Student: The target is the ribonuclease VapC from Actinomycetota: MIRYLVDSSLWIPILRGDADVKQRLSMLANAPASFVTCGPVQAELAAGRNERNSRAIDAIVRGLPSLALPSADSFIHAGELFAQARAARTPVRGIMDCLTALIAGAHRDVILIHRDKDFDSLGALHDFGAESWR

The starting minibinder is: MVIIIKGGFIYVRLGGLILELDEEEYKEFLKIKKEVSKSGSSEEREERISQRVIMYLILYFNPPP

In silico complex, binder last:
């Protein structure tokens, strides 16, 4: 069974009313699929929580199963991955995407779905299942 | 999954979350519960129902201007 890890780059447009992303995710939700989150995605969404979106944010960050970091060293590995992306001349904007990629790569049945070019860059450096919705 | 009706409101516990449902959302919850496959363990079925309800609530969100 595939578990879809939905990145904040898809959640945020959905919460802003992007009909295309909502429709595409709705099609997956009606198929035999499973949806998960993780700490970095939860943190990014919680940071954008306000009066208008609080119910939807809470449903995602508190309602979906959350994938754990592979180990205590994952924070060091995320920093190393960030530096590798810079050295490869494909710098990423932050360490949160590196943590997300590491979490996704720790689970063979997980596909990260996203609309963020940083995950394309990280895909050259770390092995994780990903599907770009760009 | 626990359903509580209090003061004209319907509440559902989904994992670590308690949600207040309006009447239309509760009808959709009942529809999902009826539609979800009975295969696998009762725990697996409850998880599938929870996922469907949560995804419905997220995808039905329409932010005001």
């Amino acid at each position: 069974m595939i578990r879809y890890l939905v990145d904040s780059s898809l959640w945020i447009p959905i919460l802003r009313g992007d009909a295309d992303v909502k429709q595409r995710l709705s099609m997956l939700a009606n198929a035999p699929a499973s949806f998960v989150t993780c700490g970095p995605v939860q943190a990014e969404l919680a940071a954008g929580r306000n009066e208008r979106n609080s119910r939807a944010i809470d449903a995602i960050v508190r309602g979906l199963p959350s994938l754990a970091l592979p180990s205590a060293d994952s924070f060091i590995h995320a920093g190393e991955l960030f530096a590798q992306a810079r050295a490869a001349r494909t710098p990423v904007r932050g360490i949160m995407d590196c943590l997300t990629a590491l979490i996704a790569g720790a689970h063979r049945d997980v596909i990260l779905i996203h609309r963020d070019k940083d995950f394309d860059s990280l895909g050259a450096l770390h092995d994780f299942g990903a599907e770009s919705w760009r | 999954m626990v359903i509580i009706i209090k003061g004209g409101f319907i509440y559902v516990r989904l994992g670590g979350l308690i949600l207040e449902l309006d009447e239309e959302e509760y009808k959709e919850f009942l529809k999902i519960k009826k539609e979800v496959s009975k295969s696998g363990s009762s725990e697996e079925r409850e998880e599938r129902i929870s996922q469907r309800v949560i995804m419905y609530l997220i995808l039905y969100f329409n932010p005001p201007p």

All structures and changes in binding here are predicted, not measured.

Does the binder variant Glu25Asp + Ile58Met + Pro64Lys weaken or strengthen association with the target?

Tutor: It greatly weakens predicted association, leaving no reliable pose. In the starting design, our template, Glu25 forms a salt bridge with target Arg55, Ile58 packs against target Trp11, Ala59 and Ile60, and Pro64 meets target Arg52. Aspartate shortens the acid's reach and methionine is longer than isoleucine, but no single edit can be blamed.

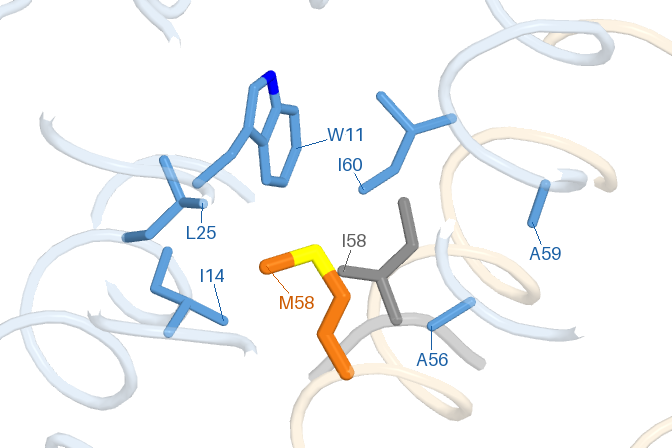
Ile58Met near target Trp11 and Ile60, with the old side chain gray, the new one orange and target residues blue. Only one of the repeated predictions is pictured each time, with dashes for its possible hydrogen bonds; a bond that most other predictions lack is treated as absent in the text.

Student: Any binding benefit from Glu25Gly + Glu47Ile + Pro63His?

Tutor: None, it's a predicted liability, with an uncertain pose. Glycine cannot make the salt bridge, and histidine replaces a rigid proline resting on target Arg16 and Gly17. Glu47 only grazes target Pro65 in the template.

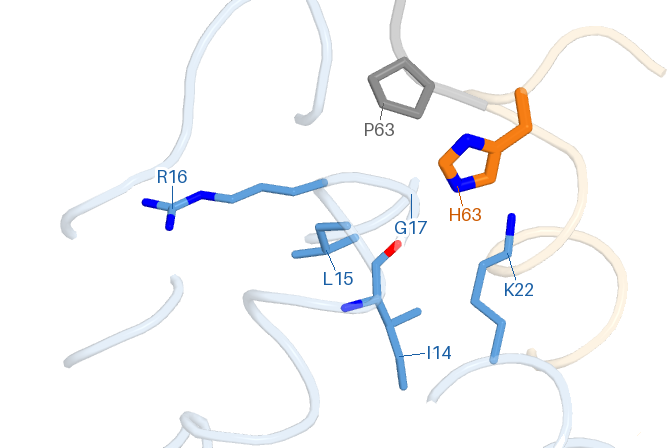
Pro63His, laid onto the template's pose, near target Arg16 and Gly17.

Student: What is the net effect of Glu20Asp + Leu21Phe + Glu25Arg?

Tutor: A net loss in predicted binding, without a dependable pose. All three original residues face target Arg55: Glu20 hydrogen-bonds through its backbone, Leu21 brushes it and Glu25 pairs with its charge. Arginine at 25 may repel that former partner.

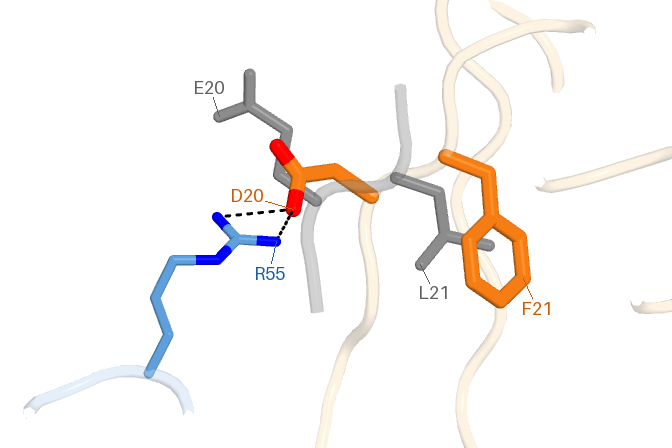
Glu20Asp and Leu21Phe beside target Arg55.

Student: Is Ile54Val + Ile58Arg a stronger binder, a weaker one, or no change?

Tutor: A much weaker binder in the model, with no convincing placement. Both isoleucines sit on the binder's second helix, with Ile54 against target Ala59, Gly63 and Leu64. Valine offers less surface there, while arginine probably brings an unwelcome charge to the hydrophobic patch around target Trp11.

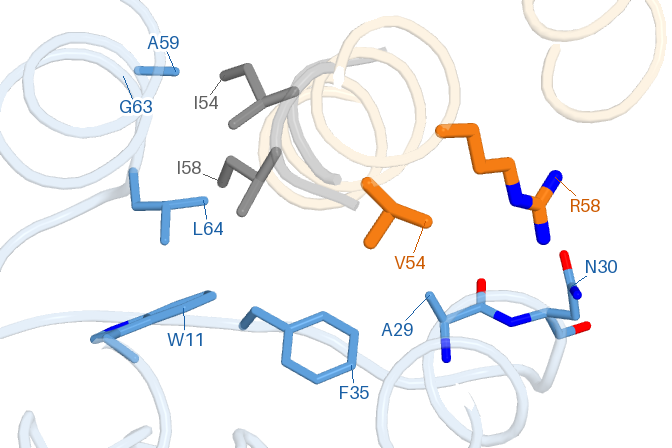
Ile54Val and Ile58Arg, laid onto the template's pose, near target Trp11, Ala59 and Leu64.

Student: Does Val12Ala + Ser50Gln weaken or strengthen association?

Tutor: It strengthens predicted association and becomes the template. Neither original residue has a steady target contact, nor does Ala12, and the longer Gln50 just reaches target Gly63. Elsewhere, binder Gly16 gains a backbone-to-backbone hydrogen bond with target Arg62, so the benefit may be indirect.

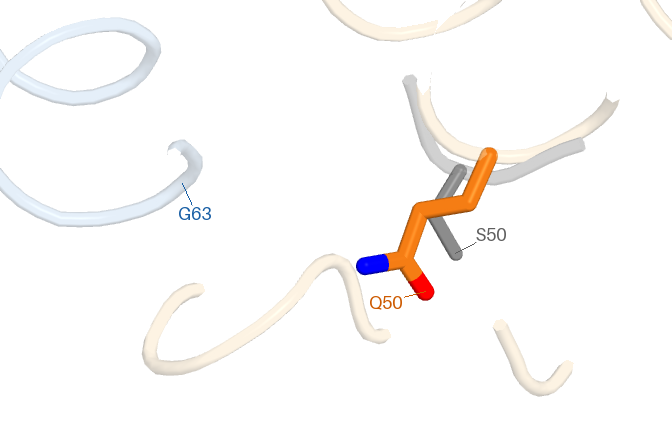
Ser50Gln beside target Gly63.

Student: Any benefit from Gly15Trp + Leu59Ile + Pro63Val?

Tutor: No, predicted binding suffers and the pose is unresolved. Tryptophan adds bulk to a loop where Gly15 skims target Arg62 and Gly63. Leu59 packs on target Leu25 and Ser26 and hydrogen-bonds to target Lys22 through its backbone, while Pro63 rests on target Arg16. Any of these could be disturbed.

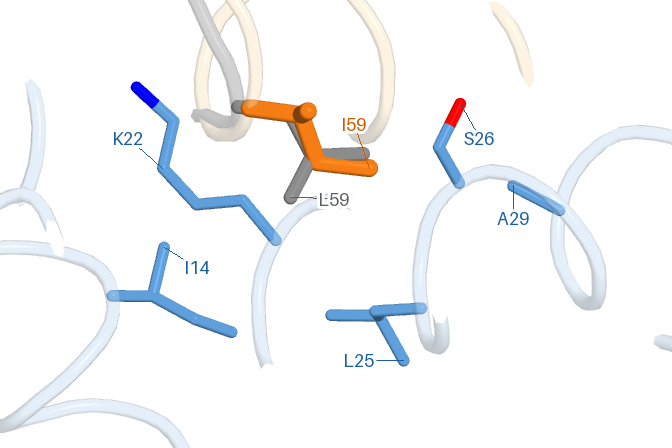
Leu59Ile near target Lys22, Leu25 and Ser26.

Student: What is the net effect of Ile54Met + Leu59Val + Phe61Leu?

Tutor: A predicted net loss, with no trustworthy pose. Phe61, just past the second helix, lies against target Leu15, Arg52, Asn53 and Ala56. Losing its ring and shortening Leu59 plausibly thins the packing, while methionine changes the shape offered to target Gly63 and Leu64.

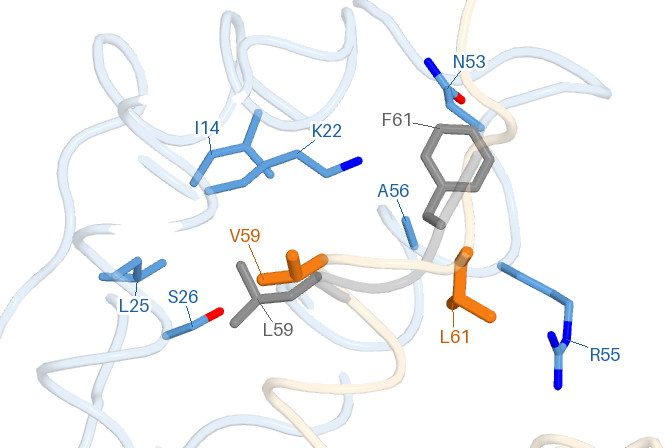
Leu59Val and Phe61Leu near target Leu25, Asn53 and Ala56.

Student: Which bin for Leu19Phe + Ile58Leu + Phe61Glu: stronger, weaker or no change?

Tutor: Weaker, by prediction, and its placement is unclear. Glutamate swaps the ring's broad packing surface for a charge, and leucine moves the branch point beside target Trp11. Leu19 has only a glancing contact with target Arg55.

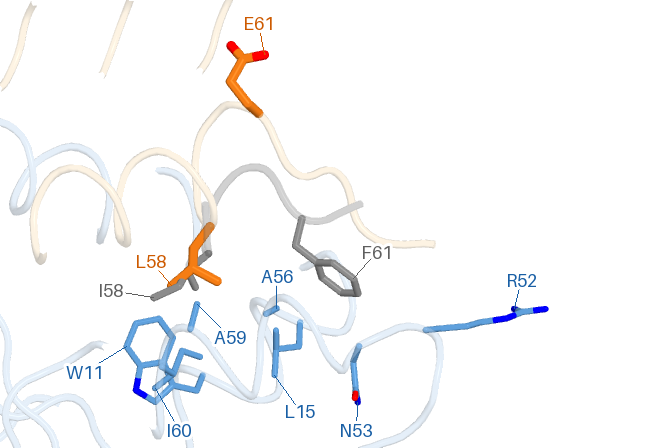
Ile58Leu and Phe61Glu near target Trp11, Leu15 and Arg52.

Student: Does Leu21Val + Arg52Tyr weaken or strengthen association?

Tutor: It sharply weakens computed association, and no clear pose emerges. Binder Leu21 only grazes target Arg55, and binder Arg52 only grazes target Ala29 and Asn30. Such light contacts don't explain so large a loss.

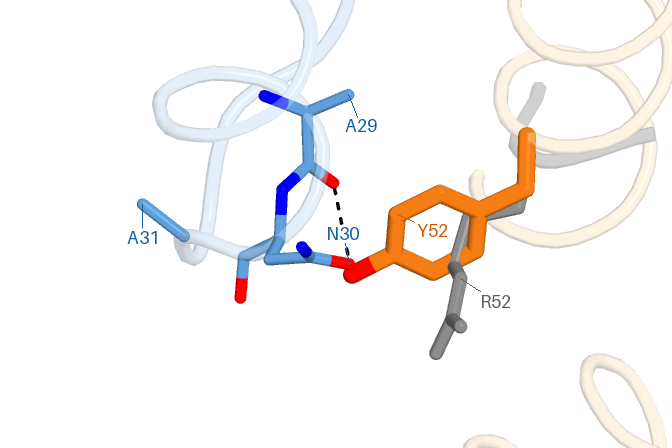
Binder Arg52Tyr near target Ala29 and Asn30.

Student: Any benefit from Gln51Ile + Ile58Val + Pro65Asn?

Tutor: Yes, a predicted benefit, and this candidate becomes the template. Ile51 gives up glutamine's hydrogen bond to the backbone of target Phe35 but packs against target Phe35, Leu64 and Pro65, a nonpolar surface that seems to suit it. The smaller Val58 keeps target Trp11 and Ile60 but leaves Ala59. Binder position 65 has no steady contact either way.

Elsewhere, binder Gln50 hydrogen-bonds to the backbone of target Gly63, Glu47 packs on target Pro65 and Leu59 on target Lys22. Gly16 loses its bond to target Arg62, and Leu17 leaves target Ala59.

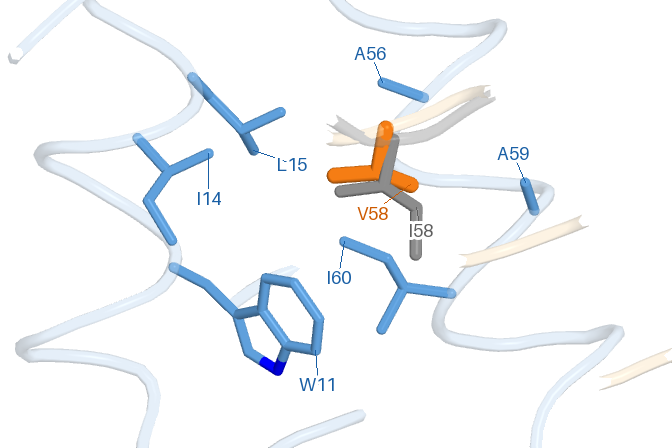
Ile58Val near target Trp11 and Ile60.

Student: What is the net effect of Leu17Val + Arg48Gln?

Tutor: A net gain in predicted binding, so both edits are kept. Val17, on the binder's third strand, retains target Asp58 and adds Arg62. Gln48 hydrogen-bonds to target Ser34, where arginine had no steady partner. Gly16's backbone bond also returns, and Leu19 packs on target Arg55 and Pro63 on target Gly17. Either edit could be responsible.

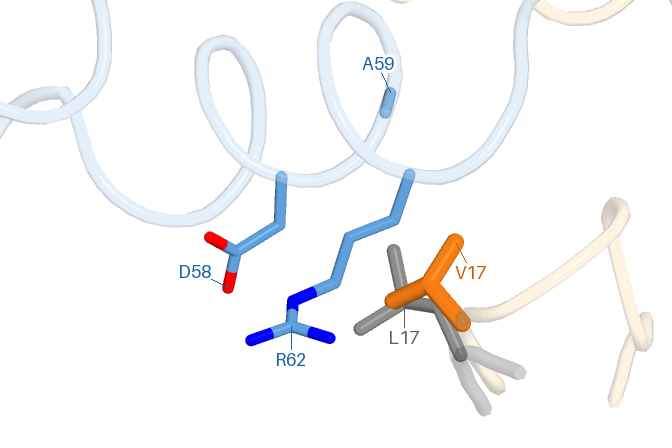
Leu17Val near target Asp58 and Arg62.

Student: Stronger, weaker or no change for Gly16Arg + Gly40Phe + Val53Leu?

Tutor: A stronger predicted binder, and the new template. Phe40 packs on target Met1, which glycine didn't reach. Binder Arg16 keeps the backbone bond with target Arg62 but puts like charges close together, so it may be merely tolerated. Position 53 has no steady target contact before or after, though neighboring binder Arg52 now hydrogen-bonds to the backbones of target Ala29 and Ala33.

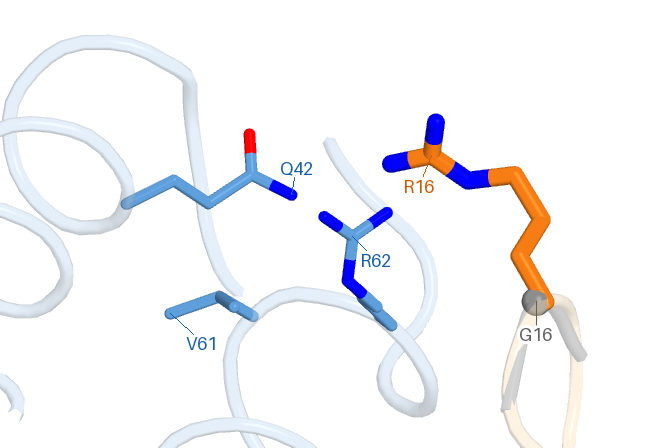
Gly16Arg near target Val61 and Arg62.

Student: Does Gly15Leu + Arg52Met + Leu59Tyr weaken or strengthen association?

Tutor: It greatly weakens modelled association, leaving the pose in doubt. Methionine cannot replace binder Arg52's side-chain hydrogen bonding. Tyrosine may crowd Leu59's place against target Lys22, Leu25 and Ser26, and leucine adds bulk near target Arg62.

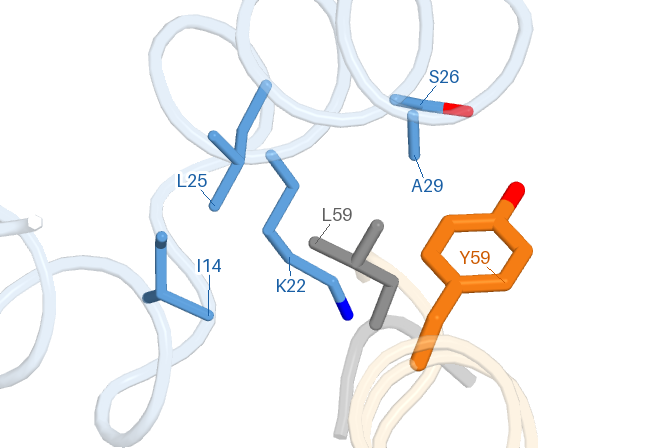
Leu59Tyr, laid onto the template's pose, near target Lys22, Leu25 and Ser26.

Student: Any benefit from Ile54Arg + Leu59Phe?

Tutor: None, it's a large predicted liability with no credible pose. Arginine brings charge to Ile54's nonpolar site on target Ala59, Gly63 and Leu64. Phenylalanine, like tyrosine, may be too bulky beside target Leu25.

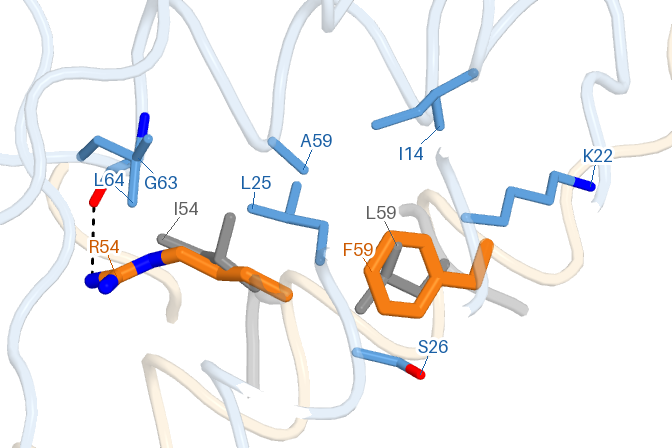
Ile54Arg and Leu59Phe near target Leu64 and Leu25.

Student: What is the net effect of Gln50Ile + Ile51Leu?

Tutor: A predicted net loss. Ile50 cannot make glutamine's hydrogen bond to target Gly63. Leu51 packs on target Ser34 and Pro65 but leaves Phe35 and Leu64. Binder Met55 gains target Ala29, yet Glu47 loses target Pro65, and the bonds from binder Gln48 and Arg52 to target Ser34 and Ala33 disappear. This stretch of helix seems less well seated.

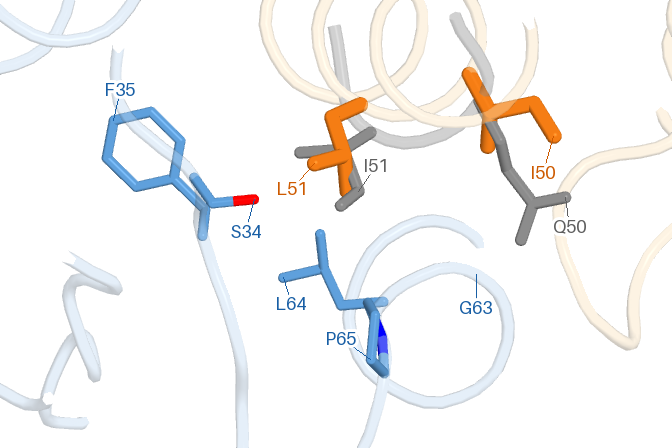
Gln50Ile and Ile51Leu near target Phe35, Gly63 and Pro65.

Student: Which bin for Glu20Arg + Phe40Trp?

Tutor: Essentially no predicted change, so the template stays. Arg20 still hydrogen-bonds to target Arg55 through its backbone, which may be why the charge reversal is tolerated. Trp40 packs on target Met1 as phenylalanine does. Binder Arg52, Phe61 and Pro63 lose contact with target Ala33, Leu15 and Arg16 respectively, without evident cost.

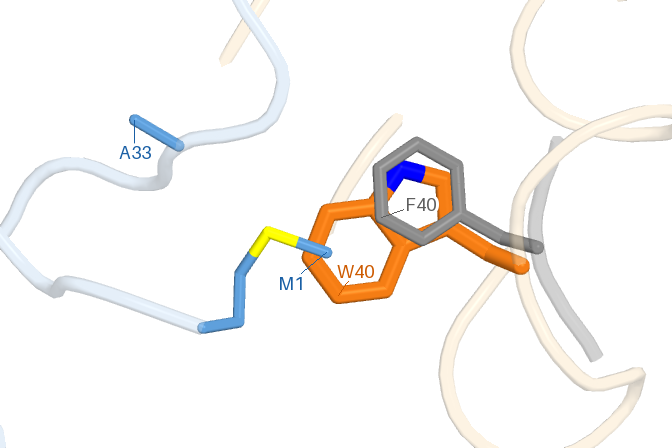
Phe40Trp near target Met1 and Ala33.

Student: Does Glu47Leu + Gln48Glu + Leu59Ile weaken or strengthen association?

Tutor: Neither, by prediction, and the template stands. Leu47 still packs on target Pro65, and Glu48 still hydrogen-bonds to target Ser34. Ile59 keeps target Leu25 and Ser26 but loses Lys22. Binder Arg52 loses its bonds to the target backbone, and Phe61 leaves target Arg52. Since Leu59Ile is tolerated here, its earlier companions, Gly15Trp and Pro63Val, look more suspect, although the template differs.

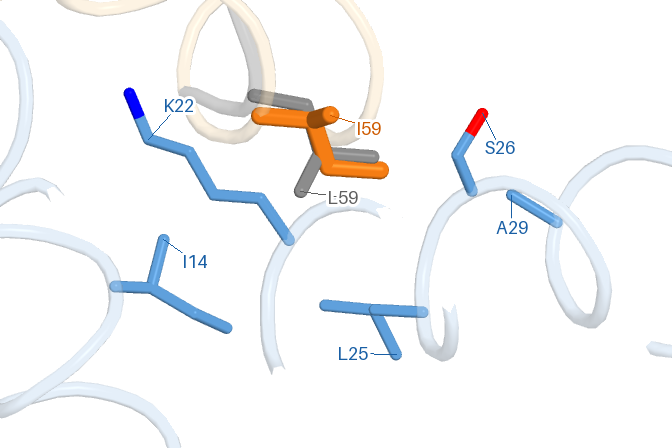
Leu59Ile near target Lys22, Leu25 and Ser26.

Student: Which design is best overall, and what does this target want?

Tutor: The template completed by Gly16Arg + Gly40Phe + Val53Leu, predicted to bind far better than the start, with a confidently modelled interface: MVIIIKGGFIYARLGRVILELDEEEYKEFLKIKKEVSKSFSSEEREEQIQIRLIMYLVLYFNPPN

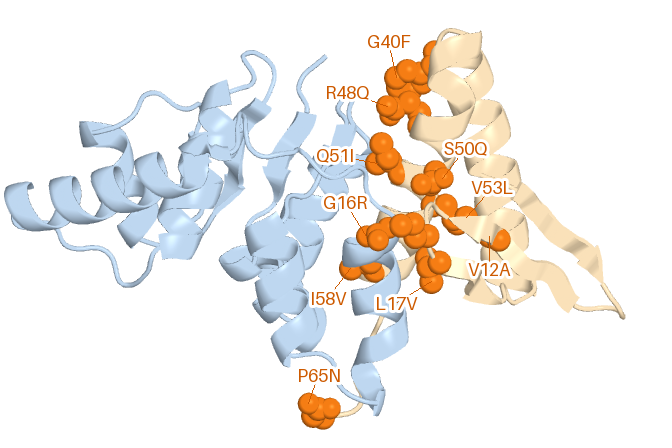
The final complex, with the target pale blue, the binder pale orange and side chains that differ from the start as orange spheres.

Tutor: The predictions favor a helix face of moderately sized hydrophobic residues. Binder Ile51, Ile54, Met55, Val58 and Leu59 cover target Trp11, Leu25, Phe35, Ile60 and Leu64, with Phe61's ring continuing onto target Leu15 and Ala56. At the edges, they favor hydrogen-bonding side chains at binder 48, 50 and 52, an aromatic at 40 and glutamate at 25 facing target Arg55. Binder 16 and 20 bond through their backbones and accept different side chains.

They disfavor candidates with a charge at binder 54, 58 or 61, a ring at 59, bulk at 15, or a replacement for Glu25 or Pro63. Those edits always come with others, so each warning is an inference.